The binder, a nanobody, covered a surface of a gammaproteobacterial DNA-binding protein made up of a loop, the helices on either side of it, and two strands joined by a turn. No binding was measured; all structures and outcomes here came from computer prediction.

Target sequence: MSVSESISGKYGPLLSLQELAEILHRSPDGLRIALRGEQAYAKKLNSTKVKIGRRIYFSTPAIARLISDEFLGGVVNEAS

Starting binder: EVQLVESGGGLVQAGGSLRLSCVASGIIDDDTRLAWYRQPPGNERDWVATIIDDITLYADSVKGRFTVSRDNAKNTLYLQMNSLEPEDTATYYCWDNDRRIWGQGTLVTVSS

Modelled complex:
């Protein structure tokens, strides 16, 4: 099961800010503040945004891709 | 405060159909992300379908068999389930993302 399939199974194809914060193990307010910055991390996450109506969501496939790339570099620290 | 109430669950044979309803006690608008999830016995809750505005999205396992729809005048979300399989057996929940509320669930049992 891919990272994308695992996230989609639990959250579906679109993530709210709060759902993304859950996935990233961050507080929603902390994530909101971080996304206002100009750091590479913030730019990558902001590039996954999808506006539907007046709401902003994050694309699950795009987030899964970013997590796979960053987890290759940092997953060892989070492994059991 | 808004509450969600699902109905329409029951026992049905494989190949059959059911239509689930989710009635909200408050106003639902086009911008609200509304979704159906299901929890099979002994498993975690899985996403089934989402509707935002006129956009509908489906899990691969139900695509082509299930149809989500909404009637804003009645504050009601629907799930039409056709060609049901035993693997569709679960408690089905509706979800309002903006208010972060779940309904109570309605049990669907599909017998072979």
């Amino acid at each position: 099961m891919s990272v994308s399939e695992s996230i989609s199974g639990k959250y579906g194809p679109l993530l709210s800010l709060q759902e993304l914060a859950e996935i990233l193990h961050r507080s929603p307010d902390g994530l909101r503040i971080a996304l206002r910055g100009e750091q590479a991390y913030a730019k990558k996450l902001n590039s996954t945004k999808v506006k539907i109506g007046r709401r902003i969501y994050f694309s699950t496939p795009a987030i899964a891709r970013l997590i796979s790339d960053e987890f290759l570099g940092g997953v060892v620290n989070e492994a059991s | 405060e808004v509450q969600l109430v699902e109905s329409g669950g029951g026992l049905v044979q494989a190949g059959g159909s059911l239509r689930l309803s989710c009635v909200a006690s408050g106003i639902i608008d086009d911008d609200t992300r509304l979704a159906w999830y299901r929890q099979p016995p002994g498993n975690e809750r899985d996403w089934v379908a989402t509707i935002i505005d006129d956009i509908t999205l489906y899990a691969d396992s139900v695509k082509g068999r299930f149809t989500v729809s909404r009637d804003n005048a009645k504050n009601t979300l629907y799930l039409q389930m056709n060609s049901l399989e035993p693997e569709d057996t679960a408690t089905y929940y509706c979800w309002d993302n903006d208010r972060r509320i779940w309904g109570q669930g309605t049990l669907v049992t599909v017998s072979s």

Numbering is sequential along each chain, not by an antibody scheme. Edits always refer to the binder.

## Candidate 1: D29E

D29, in CDR1, formed a salt bridge with target R54. The model suggested that D29E left affinity about where it was. The longer glutamate found no steady partner, but binder D31 gained a salt bridge and a hydrogen bond to target R55, perhaps compensating. The starting binder remained the working design.

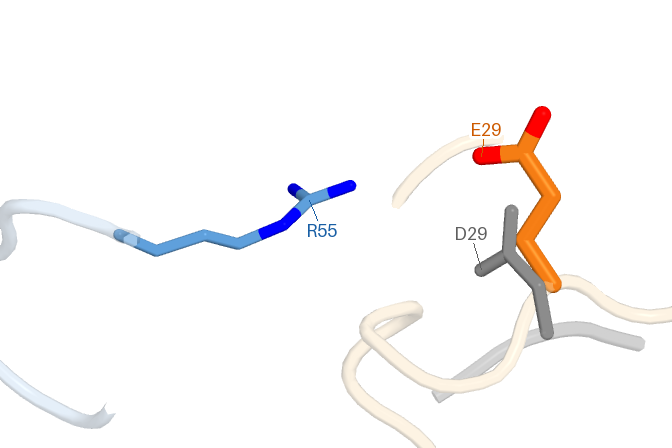
D29E near target R55, with the old binder overlaid on the new pose, the old side chain gray, the new one orange and target residues blue. In every panel, a dashed line is a polar contact in that particular model; only those that persist from model to model count as bonds in the text.

## Candidate 2: I55M

I55, in CDR2, only grazed target I52. I55M left the predicted hold on the target essentially unchanged. Methionine rested more fully against that isoleucine, apparently to little effect, and was not kept.

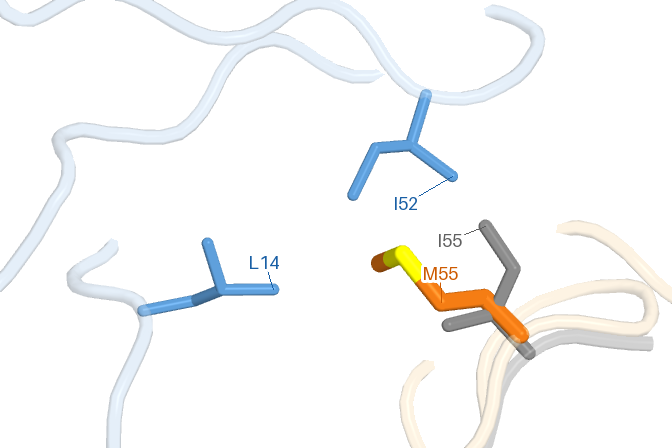
I55M with target L14 and I52.

## Candidate 3: R33K, D53E, I55Y

R33, in CDR1, bridged to target E19, hydrogen-bonded to the L14 backbone and leaned on Y57. In CDR2, D53 had no steady partner and I55 grazed target I52. Together, the edits were predicted to enhance affinity greatly.

K33 kept the arginine's contacts and added hydrogen bonds to the target's Y11 backbone and, through its own backbone, to Y57. E53 brushed target I52 and G53, while Y55 lay against I52. Binder D31 gained bonds to target R55 and Y57, though framework Y37 lost its bond to Y11. The richer polar network may explain the gain, but no edit was tested alone. All three entered the working design.

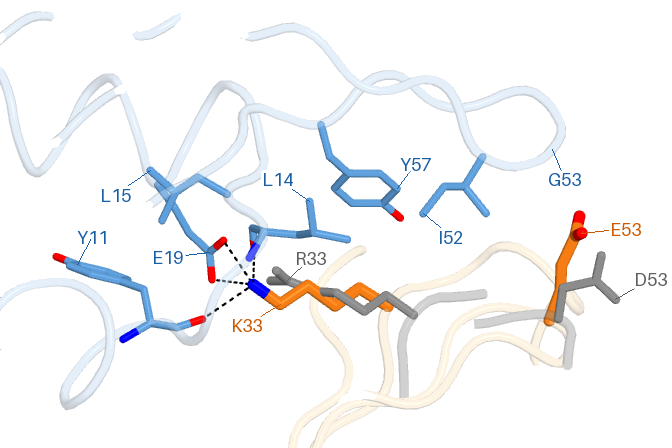
R33K and D53E with target Y11, L14, E19, I52, G53 and Y57.

## Candidate 4: L57F

L57, in CDR2, sat against target P13 and L14. The model suggested that L57F raised affinity. Phenylalanine touched the same pair, and its broad ring probably covered this nonpolar patch better. Binder E53 also gained a hydrogen bond to the target's G53 backbone, while D31 lost one to R55. The edit was carried forward.

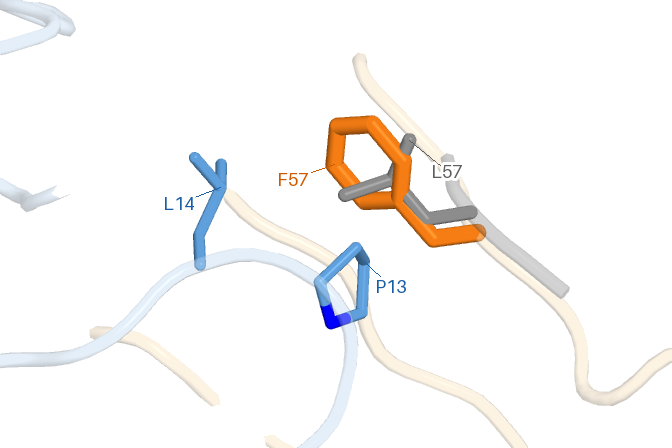
L57F with target P13 and L14.

## Candidate 5: T32Q, I52V

T32, in CDR1, skimmed target R55 and Y57, and binder I52, in CDR2, nestled against target I52 and Y57. The predicted hold stayed about as it was. Both replacements kept those contacts, suggesting that a slightly smaller hydrophobe sufficed at binder position 52. Neither was kept.

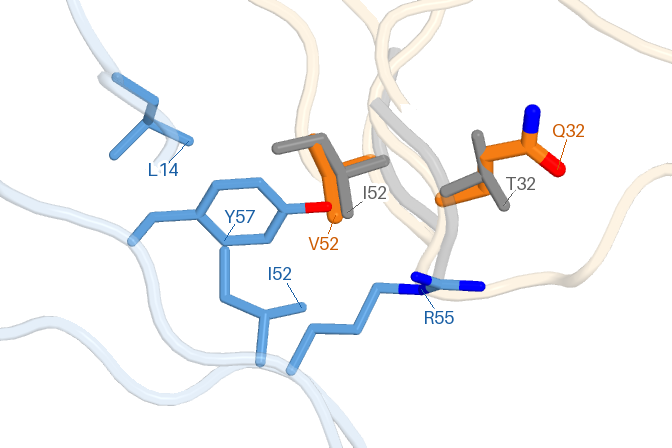
I52V and T32Q with target L14, I52, R55 and Y57.

## Candidate 6: T32N, N97D

T32 touched target R55 and Y57 lightly, and N97, in CDR3, hydrogen-bonded to target S16. The pair of edits was predicted to enhance affinity. N32 remained peripheral, and D97 kept the S16 bond while placing a negative charge near target E19. A carboxylate may accept that hydrogen bond more strongly, but the contacts did not clearly explain the gain. Both edits joined the working design.

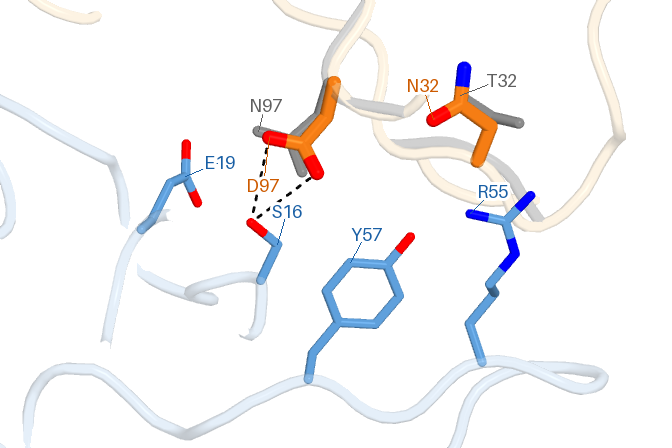
N97D and T32N with target S16, E19, R55 and Y57.

## Candidate 7: N32D, D97E

N32 brushed target R55 and Y57, while D97 bonded to target S16. The model suggested that affinity stayed about level. D32 still made only light contact. E97 retained the bond and pressed against S16 and the like-charged E19, so either acid seemed acceptable there. The working design stood.

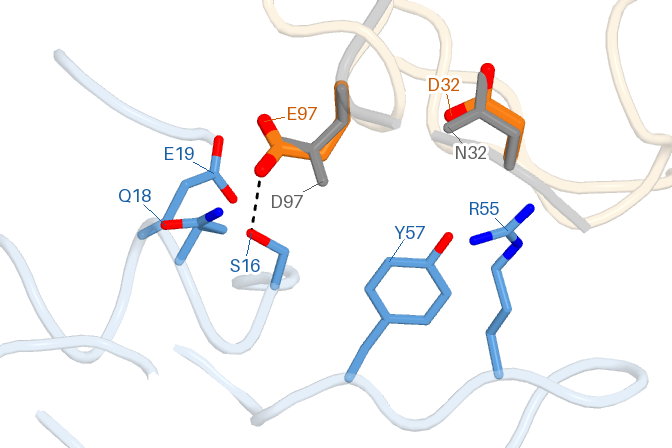
D97E and N32D with target S16, Q18, E19, R55 and Y57.

## Candidate 8: F57M

F57 covered target P13 and L14. F57M left the modelled hold much the same. Methionine reached both residues, suggesting that a long, flexible hydrophobe could substitute for the ring. Phenylalanine stayed.

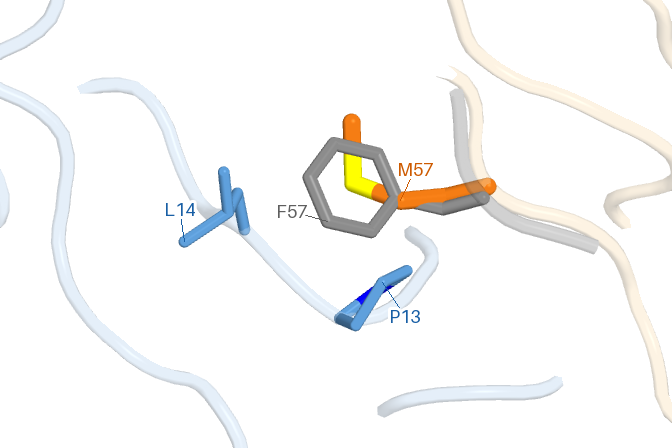
F57M with target P13 and L14.

## Candidate 9: R100K

R100, in CDR3, lay along target Q18, hydrogen-bonded to it and formed a salt bridge with E22. R100K was predicted to reduce affinity. Lysine still touched Q18 but made neither polar link, and binder K33 lost its bond to target Y11. Arginine's reach and branched hydrogen-bonding group probably mattered beyond its charge, and it was retained.

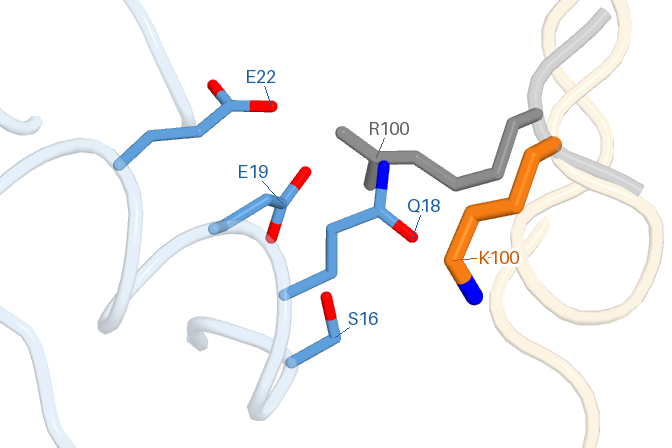
R100K with target S16, Q18, E19 and E22.

## Candidate 10: K33H, D97N

K33 linked target Y11, L14, E19 and Y57, and D97 bonded to target S16. The model suggested much lower affinity after these edits. H33 contacted only Y57, N97 merely grazed E19, and binder D29 lost its salt bridge, by then with target R55. Short and mostly neutral, histidine probably could not replace lysine's amine, though D97N may have contributed. Both edits were dropped.

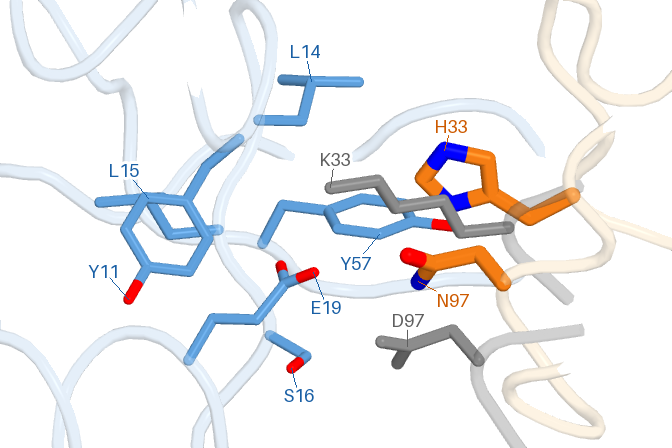
K33H and D97N with target Y11, L14, S16, E19 and Y57.

## Candidate 11: N32S, D97G

N32 sat lightly on target R55 and Y57, and D97 held target S16. The edits left the predicted hold looser. S32 gained a hydrogen bond to R55, but G97, lacking a side chain, made no steady contact. Losing the S16 bond, or loosening CDR3, may have outweighed that gain. Neither edit was kept.

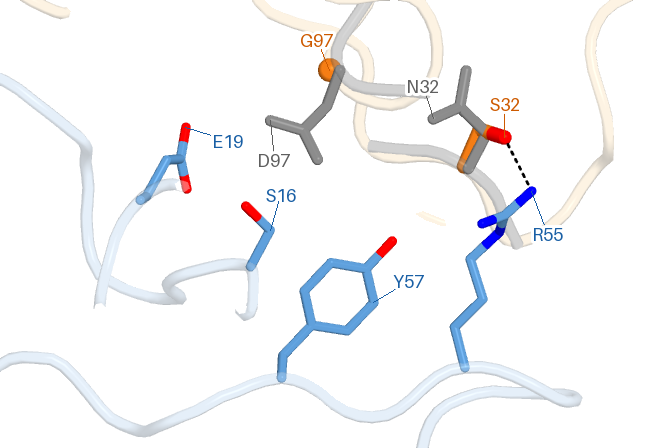
N32S and D97G with target S16, E19, R55 and Y57.

## Candidate 12: E53Y, F57K, R100K

E53 rested on target I52, F57 on P13 and L14, and R100 engaged Q18 and E22. The combination was predicted to reduce affinity sharply. The binder shifted, Y53 only skimmed target R54 and I56, and neither lysine found a steady partner. R100K had already been unfavorable alone, and a charge at binder position 57 likely suited the nonpolar patch poorly. The candidate was set aside.

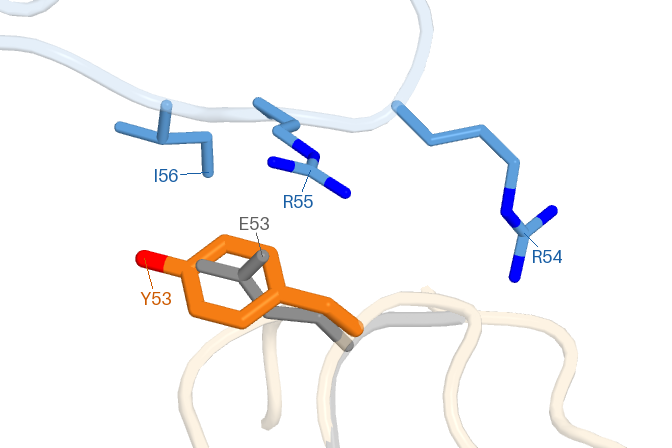
E53Y with target R54, R55 and I56, the old binder overlaid on the new pose.

## Candidate 13: D29W, I52Y, R100H

D29 paired with target R55, binder I52 met target I52 and Y57, and R100 held Q18 and E22. The model suggested that affinity fell far below the working design's. W29 had no steady contact, and H100 kept Q18 but lost E22. Y52 gained hydrogen bonds to the target backbone at I52, R54 and R55, while binder D31 lost its own to R54 and Y57. Tyrosine may have displaced D31, compounding the two lost salt bridges. Nothing was carried forward.

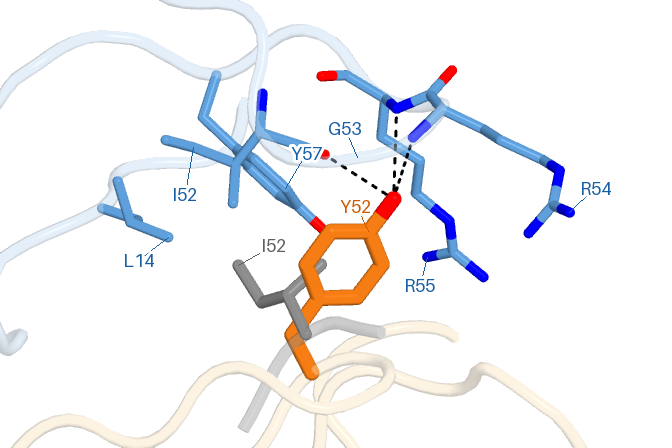
I52Y with target I52, G53, R54, R55 and Y57.

## Candidate 14: D29R, K33E, D98Y

D29 and CDR3's D98 both bridged to target R55, while K33 paired with target E19. These edits left the computed hold far looser. R29 had no steady partner, E33 only brushed target L14 and Y57, and Y98 grazed R55. All three salt bridges disappeared, and the two reversed charges probably opposed the target's own. The working design was unchanged.

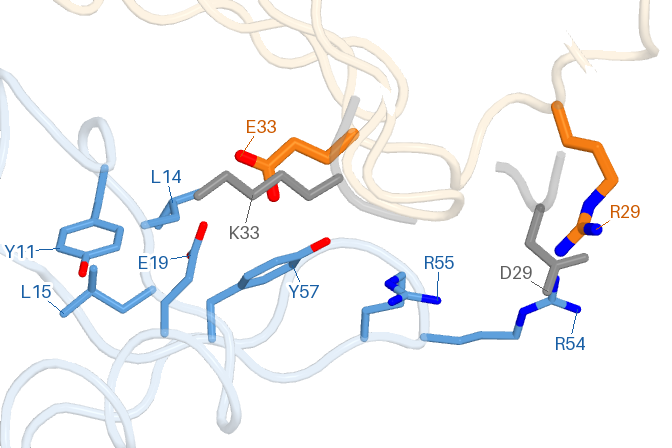
K33E and D29R with target L14, E19, R54, R55 and Y57.

## Candidate 15: D31R, Y55K, R100L

D31, in CDR1, bridged to target R54 and R55 and hydrogen-bonded to Y57. Y55 touched target I52, and R100 engaged Q18 and E22. The edits were predicted to reduce affinity greatly. R31 put a positive charge beside R54, K55 still lay against I52, and L100 kept only nonpolar contact with Q18. Repulsion and lost salt bridges were the likely causes, and none of the edits was kept.

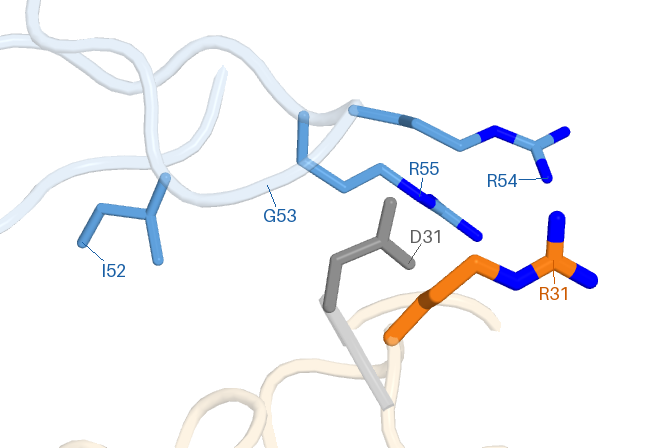
D31R with target I52, G53, R54 and R55.

## Candidate 16: F57I, D97S

F57 lay over target P13 and L14, and D97 bonded to target S16. The model suggested that the edits left affinity much lower. Both replacements kept those contacts. In the framework, W47 lost contact with target Y11, while Y37 and W95 gained hydrogen bonds to Y11 and E19, respectively. The contacts did not explain so large a drop, and the edits were discarded.

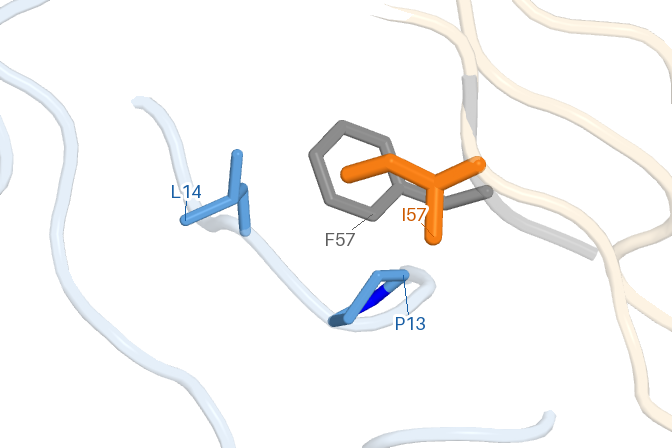
F57I with target P13 and L14.

## What the predictions favored

Candidate 6 was the best overall, carrying T32N, R33K, D53E, I55Y, L57F and N97D. Its interface was modelled with confidence, and its predicted affinity was far above the starting binder's.

Final binder: EVQLVESGGGLVQAGGSLRLSCVASGIIDDDNKLAWYRQPPGNERDWVATIIEDYTFYADSVKGRFTVSRDNAKNTLYLQMNSLEPEDTATYYCWDDDRRIWGQGTLVTVSS

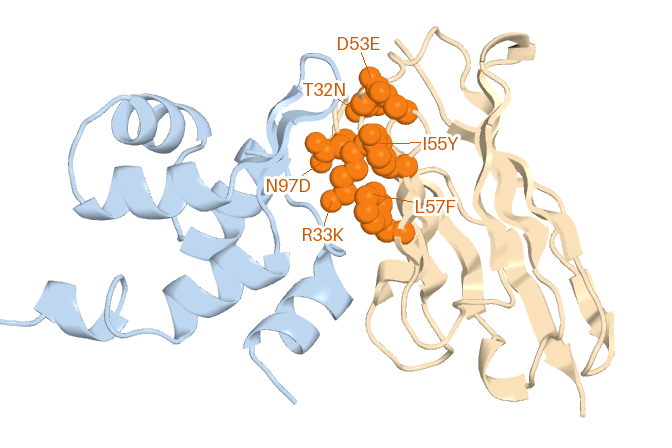
The final complex, with the target pale blue, the binder pale orange and side chains that differ from the start as orange spheres.

The predictions favored matching the target's two charged regions. Binder acids D29, D31 and D98 met the basic R54 and R55. Binder K33 reached target E19 and the loop backbone, and binder position 100 did best with arginine for Q18 and E22. An acid at binder position 97 suited target S16, despite nearby E19.

The nonpolar surface favored phenylalanine or methionine at binder position 57, over target P13 and L14, and isoleucine or valine at position 52, against target I52 and Y57. Binder E53 and Y55 also covered target I52, while framework W47, never edited, lay along target G9 to P13.

The predictions argued against reversing the paired charges, shortening K33 or R100, removing the side chain at binder position 97, or placing tyrosine at 52 or lysine or isoleucine at 57. Except for R100K, those warnings rested on combined edits, so each residue's share remained uncertain.